Mutations in a minibinder against a CesT family chaperone

The target is a CesT family type III secretion system chaperone from Succinivibrio.

Target sequence: MKADELLNELSKVLGIELAFDEDNNCIVMIEDKYSLCIRKDDENDRIILLGNIADELPDPVDYSLVTDLLDFGLAPVLTGGPAVGRDPVSGILTAWAFVQTKNITSKDFIEAVKKFIEFQIVITERIAGNVEEEGNNDFENLGLLNS

Starting binder sequence: NKLVAVFKSKNPLAFLLFLLQIIYFFSLFGGKEKEVLVEMEDKEPKKFKLKRETDENGETWFTLEDEDGNFKLEVSGKDLRKKMKKVRKALKKQ

Here is the predicted structure of the unmutated complex.
Amino acid sequence: MKADELLNELSKVLGIELAFDEDNNCIVMIEDKYSLCIRKDDENDRIILLGNIADELPDPVDYSLVTDLLDFGLAPVLTGGPAVGRDPVSGILTAWAFVQTKNITSKDFIEAVKKFIEFQIVITERIAGNVEEEGNNDFENLGLLNS
Amino acid sequence: NKLVAVFKSKNPLAFLLFLLQIIYFFSLFGGKEKEVLVEMEDKEPKKFKLKRETDENGETWFTLEDEDGNFKLEVSGKDLRKKMKKVRKALKKQ
């Protein structure tokens, strides 16, 4: 399916009219807290997902958080799954993923967006300190690597 | 050259946070100015003008202003994170 058709199908699921602007972006707020930017990249047969996570790394930072973020750092290359980056200008942490659009179904695209938002929420709450140590199994609730 | 953003909440602090997040995404992709249309569930869409300017010290500034001139948000790229953090803290107190 084409990127515009995929976004239109997502619009139906969310009950929101979504469209790419002239710069190929679409921005929506989720649960009063999380923003999602959906970017069309037809030249590379993909959609780019961006989501704000946190304003900064916590100080002090827990070692297990660092290793979790590094573990996710290979996912975009290996599976197309989400990772976290830090904008060096602002210091803001951002979730990102690529979704291959060549031969993707609307069902698979919608599922990819849902999994991305779940990742965005869990990592945001983890960094905010609302989530205890890794033993609380919050990453399992995202379905990352366990589904 | 128009950005369409969708905001479904009725919380004014969440709206302010969303505007800052729009500025952040604009900061990543470049450009000098953009019209922003924020669609809301039970209200008329709101139009904003978003501009990027560099001051005489080389610092980048973003200005978001509604079409009537009744609302103006100015923030530097360096201060964007601090403003978002402050709004998030206020939002959590509710």
């Amino acid at each position: 399916m084409k990127a515009d058709e995929l976004l239109n199908e997502l619009s139906k699921v969310l009950g929101i009219e979504l469209a790419f602007d002239e710069d190929n972006n679409c921005i929506v707020m989720i649960e009063d807290k999380y923003s999602l930017c959906i970017r069309k990249d037809d030249e590379n047969d993909r959609i780019i997902l961006l989501g704000n996570i946190a304003d900064e790394l916590p100080d002090p930072v827990d070692y297990s958080l660092v290793t979790d973020l590094l573990d996710f750092g290979l996912a975009p290359v290996l599976t197309g799954g989400p990772a976290v980056g830090r904008d060096p200008v602002s210091g803001i942490l951002t979730a990102w993923a690529f979704v291959q659009t060549k031969n993707i179904t609307s069902k698979d695209f919608i599922e990819a967006v849902k999994k991305f938002i779940e990742f965005q929420i869990v990592i945001t709450e983890r960094i905010a300190g609302n989530v205890e140590e890794e033993g609380n199994n919050d990453f399992e609730n995202l379905g990352l690597l366990n589904s | 050259n128009k950005l369409v953003a969708v905001f479904k909440s009725k919380n004014p602090l969440a709206f302010l946070l969303f505007l800052l997040q729009i500025i952040y995404f604009f900061s990543l992709f470049g450009g000098k100015e953009k019209e922003v249309l924020v669609e809301m569930e039970d209200k008329e869409p709101k139009k904003f003008k978003l501009k990027r300017e560099t001051d005489e010290n080389g610092e980048t500034w973003f200005t978001l202003e509604d079409e009537d001139g009744n609302f103006k948000l100015e923030v530097s790229g360096k201060d964007l994170r601090k403003k978002m953090k402050k709004v998030r803290k206020a939002l959590k107190k509710q």

All structures and binding effects described here are computed predictions, not measurements.

The first candidate carries the binder mutation L3Y and ranks better than the starting design. Leu3 rested against target Ile27, whereas Tyr3 forms backbone hydrogen bonds with target Glu17 and Ala19, and neighboring Val4 pairs with the backbone of target Ile27. The gain may therefore come more from repositioning the binder's N-terminal loop than from the ring itself. This becomes the working design.

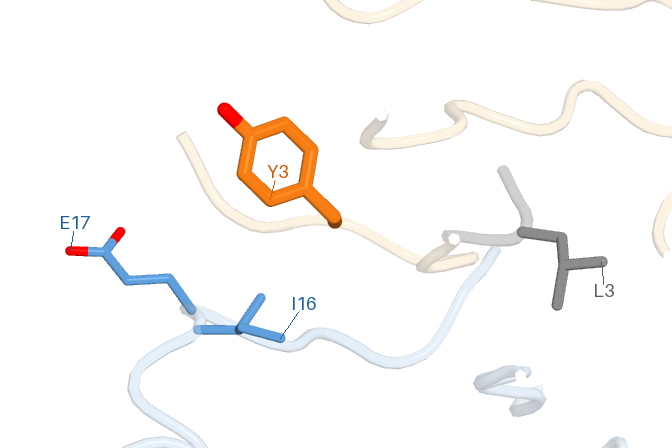
L3Y near target Ile16 and Glu17, with the old binder overlaid on the new pose (old side chain gray, new orange, target residues blue). In every panel, a dashed line is a polar contact in that particular model; the description keeps to bonds found in a majority of the models.

With F29K and R88K, predicted binding is far weaker. Binder Phe29, in a loop, lay against target Arg39 and Leu50. Lys29 hydrogen-bonds to the backbone of target Asp23, but loses Leu50 and brings a positive charge close to Arg39. Lys88 preserves the salt bridge to target Asp55, making position 29 the likelier cause.

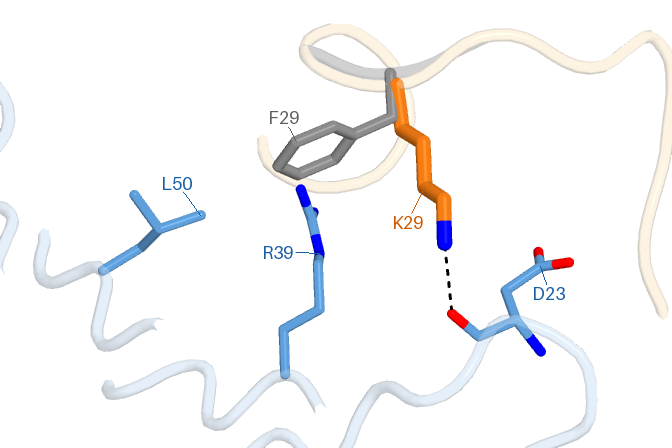
F29K with target Asp23, Arg39 and Leu50.

A candidate combining A5I, Y24H and F29M ranks far worse. Ile5, like the alanine before it, only grazes the target. In the first helix, His24 trades tyrosine's hydrogen bond to target Thr94 for one to Asp87, while Met29 leaves target Leu50 for Asn25 and Cys37. The N-terminal loop also loses backbone bonds, and no single mutation can be blamed.

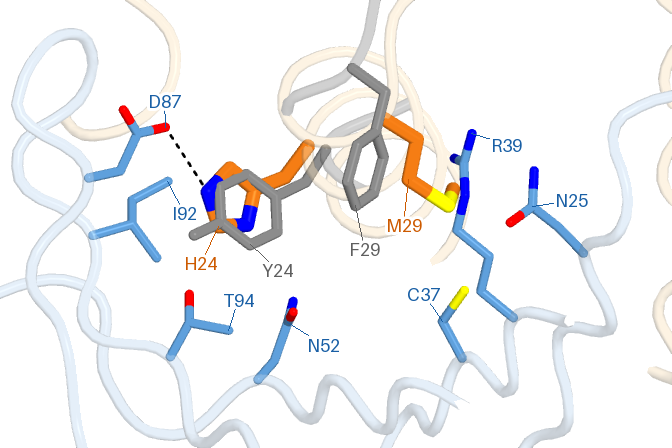
Y24H and F29M with target Asn25, Cys37, Arg39, Asp87, Ile92 and Thr94.

E39Y, in the binder's second strand, comes out far behind in the prediction. Neither side chain contacts the target consistently, so local contacts do not explain the result. Elsewhere, binder Tyr3 loses its bond to target Ala19, and binder Lys34 its salt bridge to target Asp21.

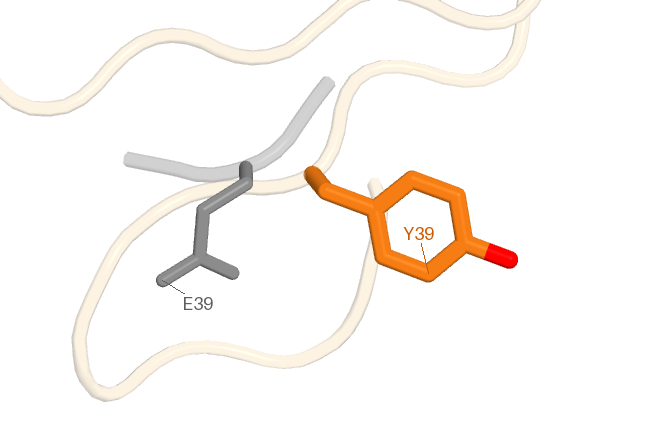
E39Y, with no target residue close enough to be drawn.

The V4T candidate ranks worse. Threonine matches valine's shape and keeps the backbone bond to target Ile27 and the contact with Asp21, but no longer meets Ala19. Exchanging a methyl group for a hydroxyl may cost some nonpolar packing.

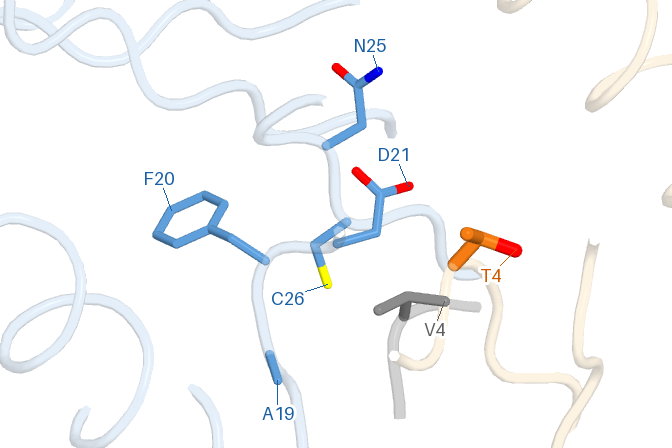
V4T with target Ala19, Phe20 and Asp21.

Predicted binding is weaker with N11S, I22A and R81K. Position 11 stays marginal, and Ala22 largely gives up isoleucine's contact with target Ile27. In the second helix, Lys81 retains the salt bridge to target Glu56 but loses arginine's contact with Gly91 and its hydrogen bond to the Ser90 backbone. Either shortened side chain could be responsible.

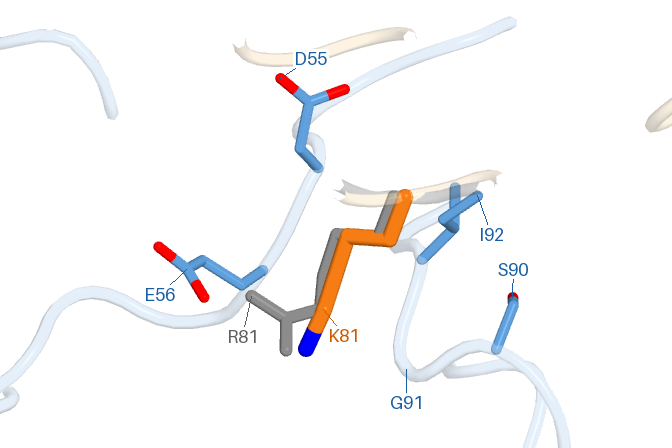
R81K with target Asp55, Glu56, Ser90, Gly91 and Ile92.

F25H with F26L comes out behind in the prediction. Binder Phe25 covered target Ile27, Ser35, Cys37 and Leu50. His25 occupies the same site and hydrogen-bonds to Ser35, while binder Gln21 loses its own bond to that serine. Leu26 adds contact with target Ile27. A polar ring may suit this mostly hydrophobic patch less well, though the two mutations are not separated.

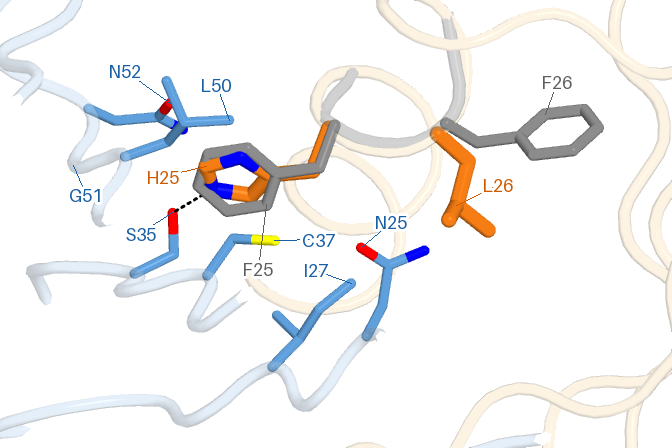
F25H and F26L with target Ile27, Ser35, Cys37 and Leu50.

Together, V4T, Y24H and E39Y rank better, and all are carried forward. Thr4 now keeps valine's contact with target Ala19, His24 again exchanges the bond to target Thr94 for one to Asp87, and Tyr39 reaches target Ile16. Binder Met84 also settles against target Ile92. Each mutation had fared poorly alone or in other company, so their effects appear to depend on one another.

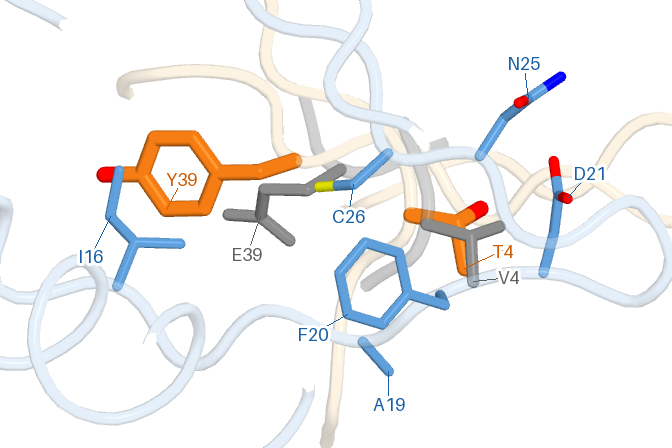
V4T and E39Y with target Ile16, Ala19 and Asp21.

Against this new working design, F25L with K85R ranks far worse. Leu25 keeps target Ile27 and Cys37 but loses Ser35, Leu36, Leu50 and Asn52, whereas Arg85 retains the salt bridge to target Glu56. Leucine is probably too small to cover the patch, although the Lys34 salt bridge to target Asp21 also disappears.

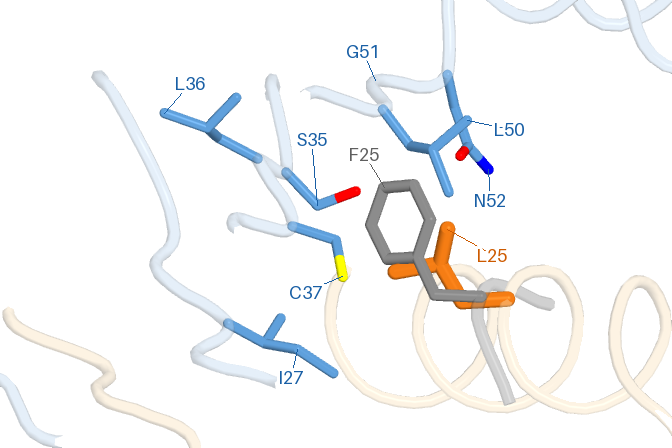
F25L with target Ile27, Ser35, Leu36, Cys37, Leu50 and Asn52.

For K8L, predicted binding is far weaker. Lys8, in a loop, only brushed target Asp32, and Leu8 gains a nonpolar contact with target Ile16. However, binder Ile22 parts from target Ile27 and the Lys34 salt bridge breaks, suggesting that the new contact comes at the expense of the wider fit.

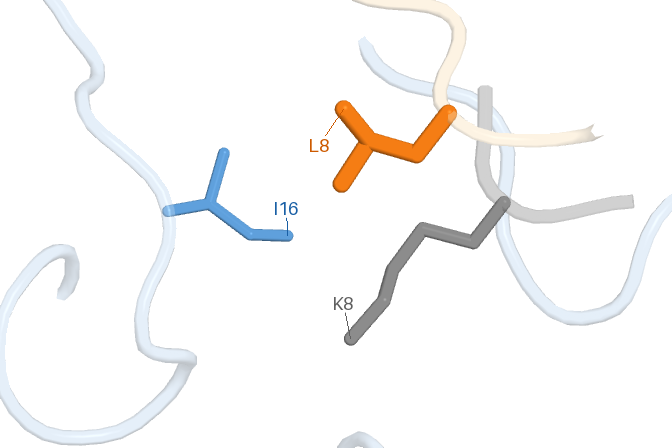
K8L with target Ile16.

F29Q ranks about the same and is not retained. Gln29 gives up target Leu50 but hydrogen-bonds to target Asn25, Arg39 and the Asp23 backbone. These bonds seem to compensate for the ring, which suggests that the earlier lysine was ill suited because of its charge rather than its polarity.

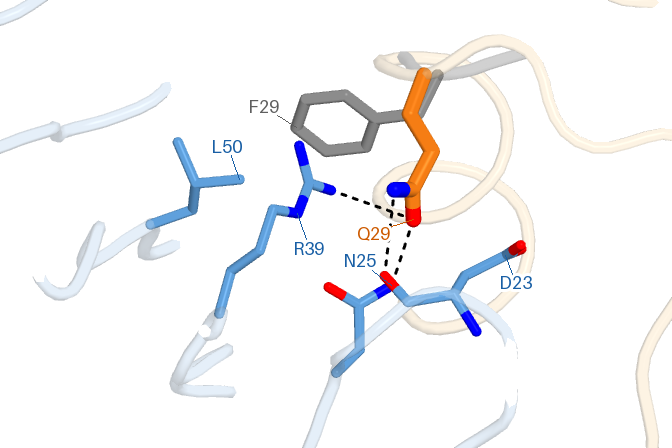
F29Q with target Asp23, Asn25, Arg39 and Leu50.

The candidate with A14V, F25N and F29M comes out far behind, and the prediction cannot place it reliably on the target. Its new contacts are therefore unknown. Ala14 was peripheral, so replacing both phenylalanines, especially Phe25 with a small polar residue, is a plausible but unproven cause.

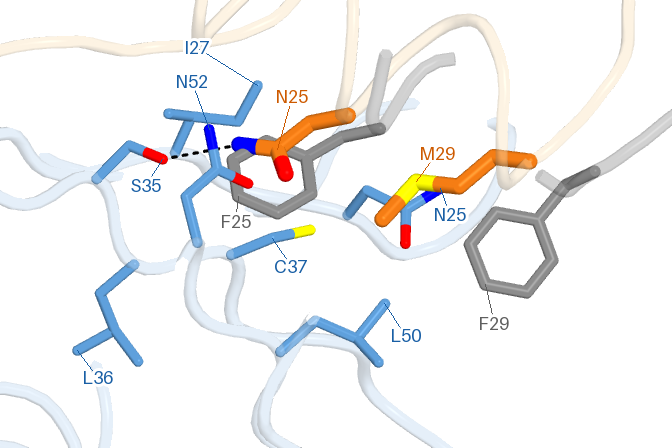
F25N and F29M with target Asn25, Ile27, Ser35, Cys37 and Leu50.

K2H ranks far worse. Lys2 lay against target Ala19, whereas His2 only skims target Asp21 and Glu22, and the Lys34 salt bridge is again lost. A flexible, positive side chain may help hold the N-terminal loop beside this acidic stretch.

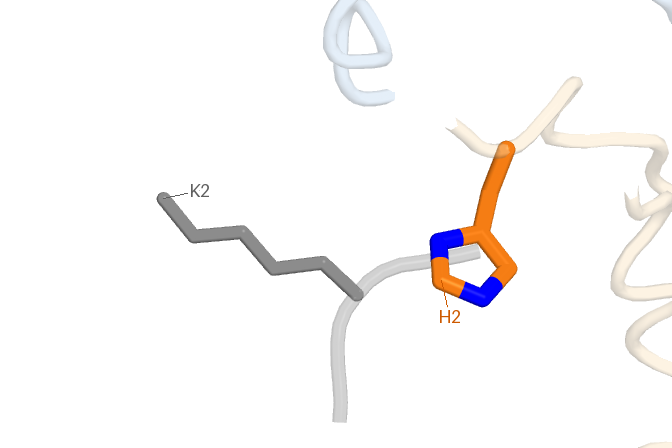
K2H, with the old binder overlaid on the new pose and no target residue close enough to be drawn.

V6T and F7I, in the binder's first strand, give far weaker predicted binding. Backbone pairing with target Ile27 and Met29 survives, and Ile7 still meets Met29, but Thr6 loses target Val28. The bonds from binder His24 and Lys34 to target Asp87 and Asp21 also vanish. Backbone pairing seems insufficient without well-fitting nonpolar side chains.

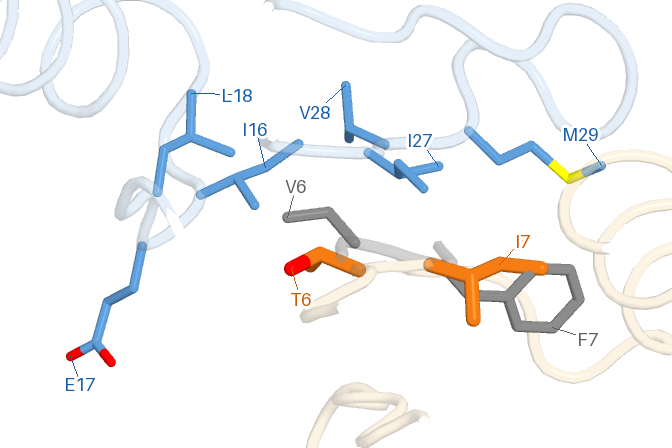
V6T and F7I with target Ile16, Ile27, Val28 and Met29.

L17Q with G77M comes out ahead in the prediction, and both are kept. Position 17 remains at the margin, near target Lys33. Gly77 scarcely reached target Ser90, whereas Met77 extends from the second helix onto target Val89, and binder Arg88 adds a salt bridge to target Glu56. The new hydrophobic contact is a likely contributor, though G77M is not tested alone.

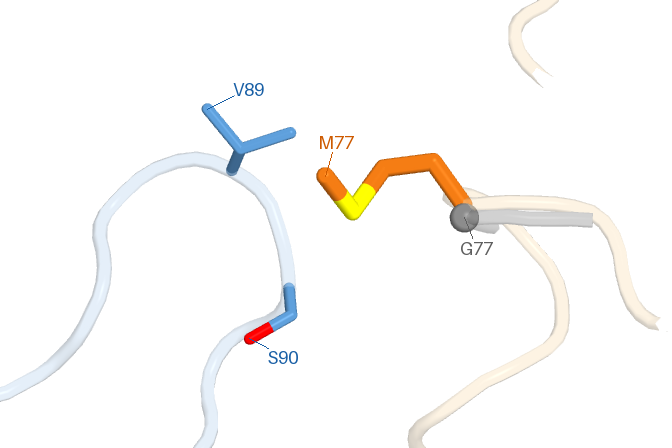
G77M with target Val89 and Ser90.

This candidate is the best overall. It carries L3Y, V4T, L17Q, Y24H, E39Y and G77M, ranks far better than the starting design, and has a confidently predicted interface.

Final binder sequence: NKYTAVFKSKNPLAFLQFLLQIIHFFSLFGGKEKEVLVYMEDKEPKKFKLKRETDENGETWFTLEDEDGNFKLEVSMKDLRKKMKKVRKALKKQ

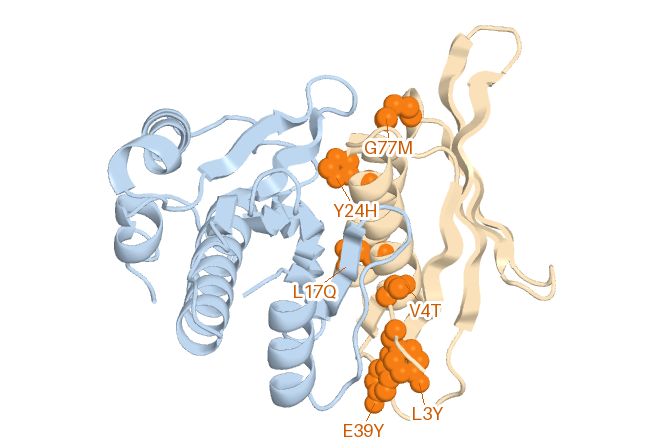
The final complex, with the target pale blue, the binder pale orange and side chains that differ from the start shown as orange spheres.

For this target, the predictions favor an N-terminal segment that pairs with the backbone of target Glu17, Ala19, Ile27 and Met29, with lysine at binder position 2, tyrosine at 3 and nonpolar side chains at 6 and 7. In the first helix, they favor a large hydrophobic ring at 25 over target Ile27, Cys37 and Leu50, supported by Ile22. Position 29 accepts phenylalanine or a neutral hydrogen-bonding glutamine. Thr4, His24 and Tyr39 are favored as a set.

In the second helix, the favored design places Met77 on target Val89, Leu80 and Met84 on target Ile92, and positive Arg81, Lys85 and Arg88 facing target Asp55 and Glu56. The predictions argue against a positive charge beside target Arg39, a smaller or polar residue at binder position 25, and leucine at 8. They also caution against changes that disturb the salt bridge between binder Lys34 and target Asp21, whose loss repeatedly accompanies much weaker predicted binding.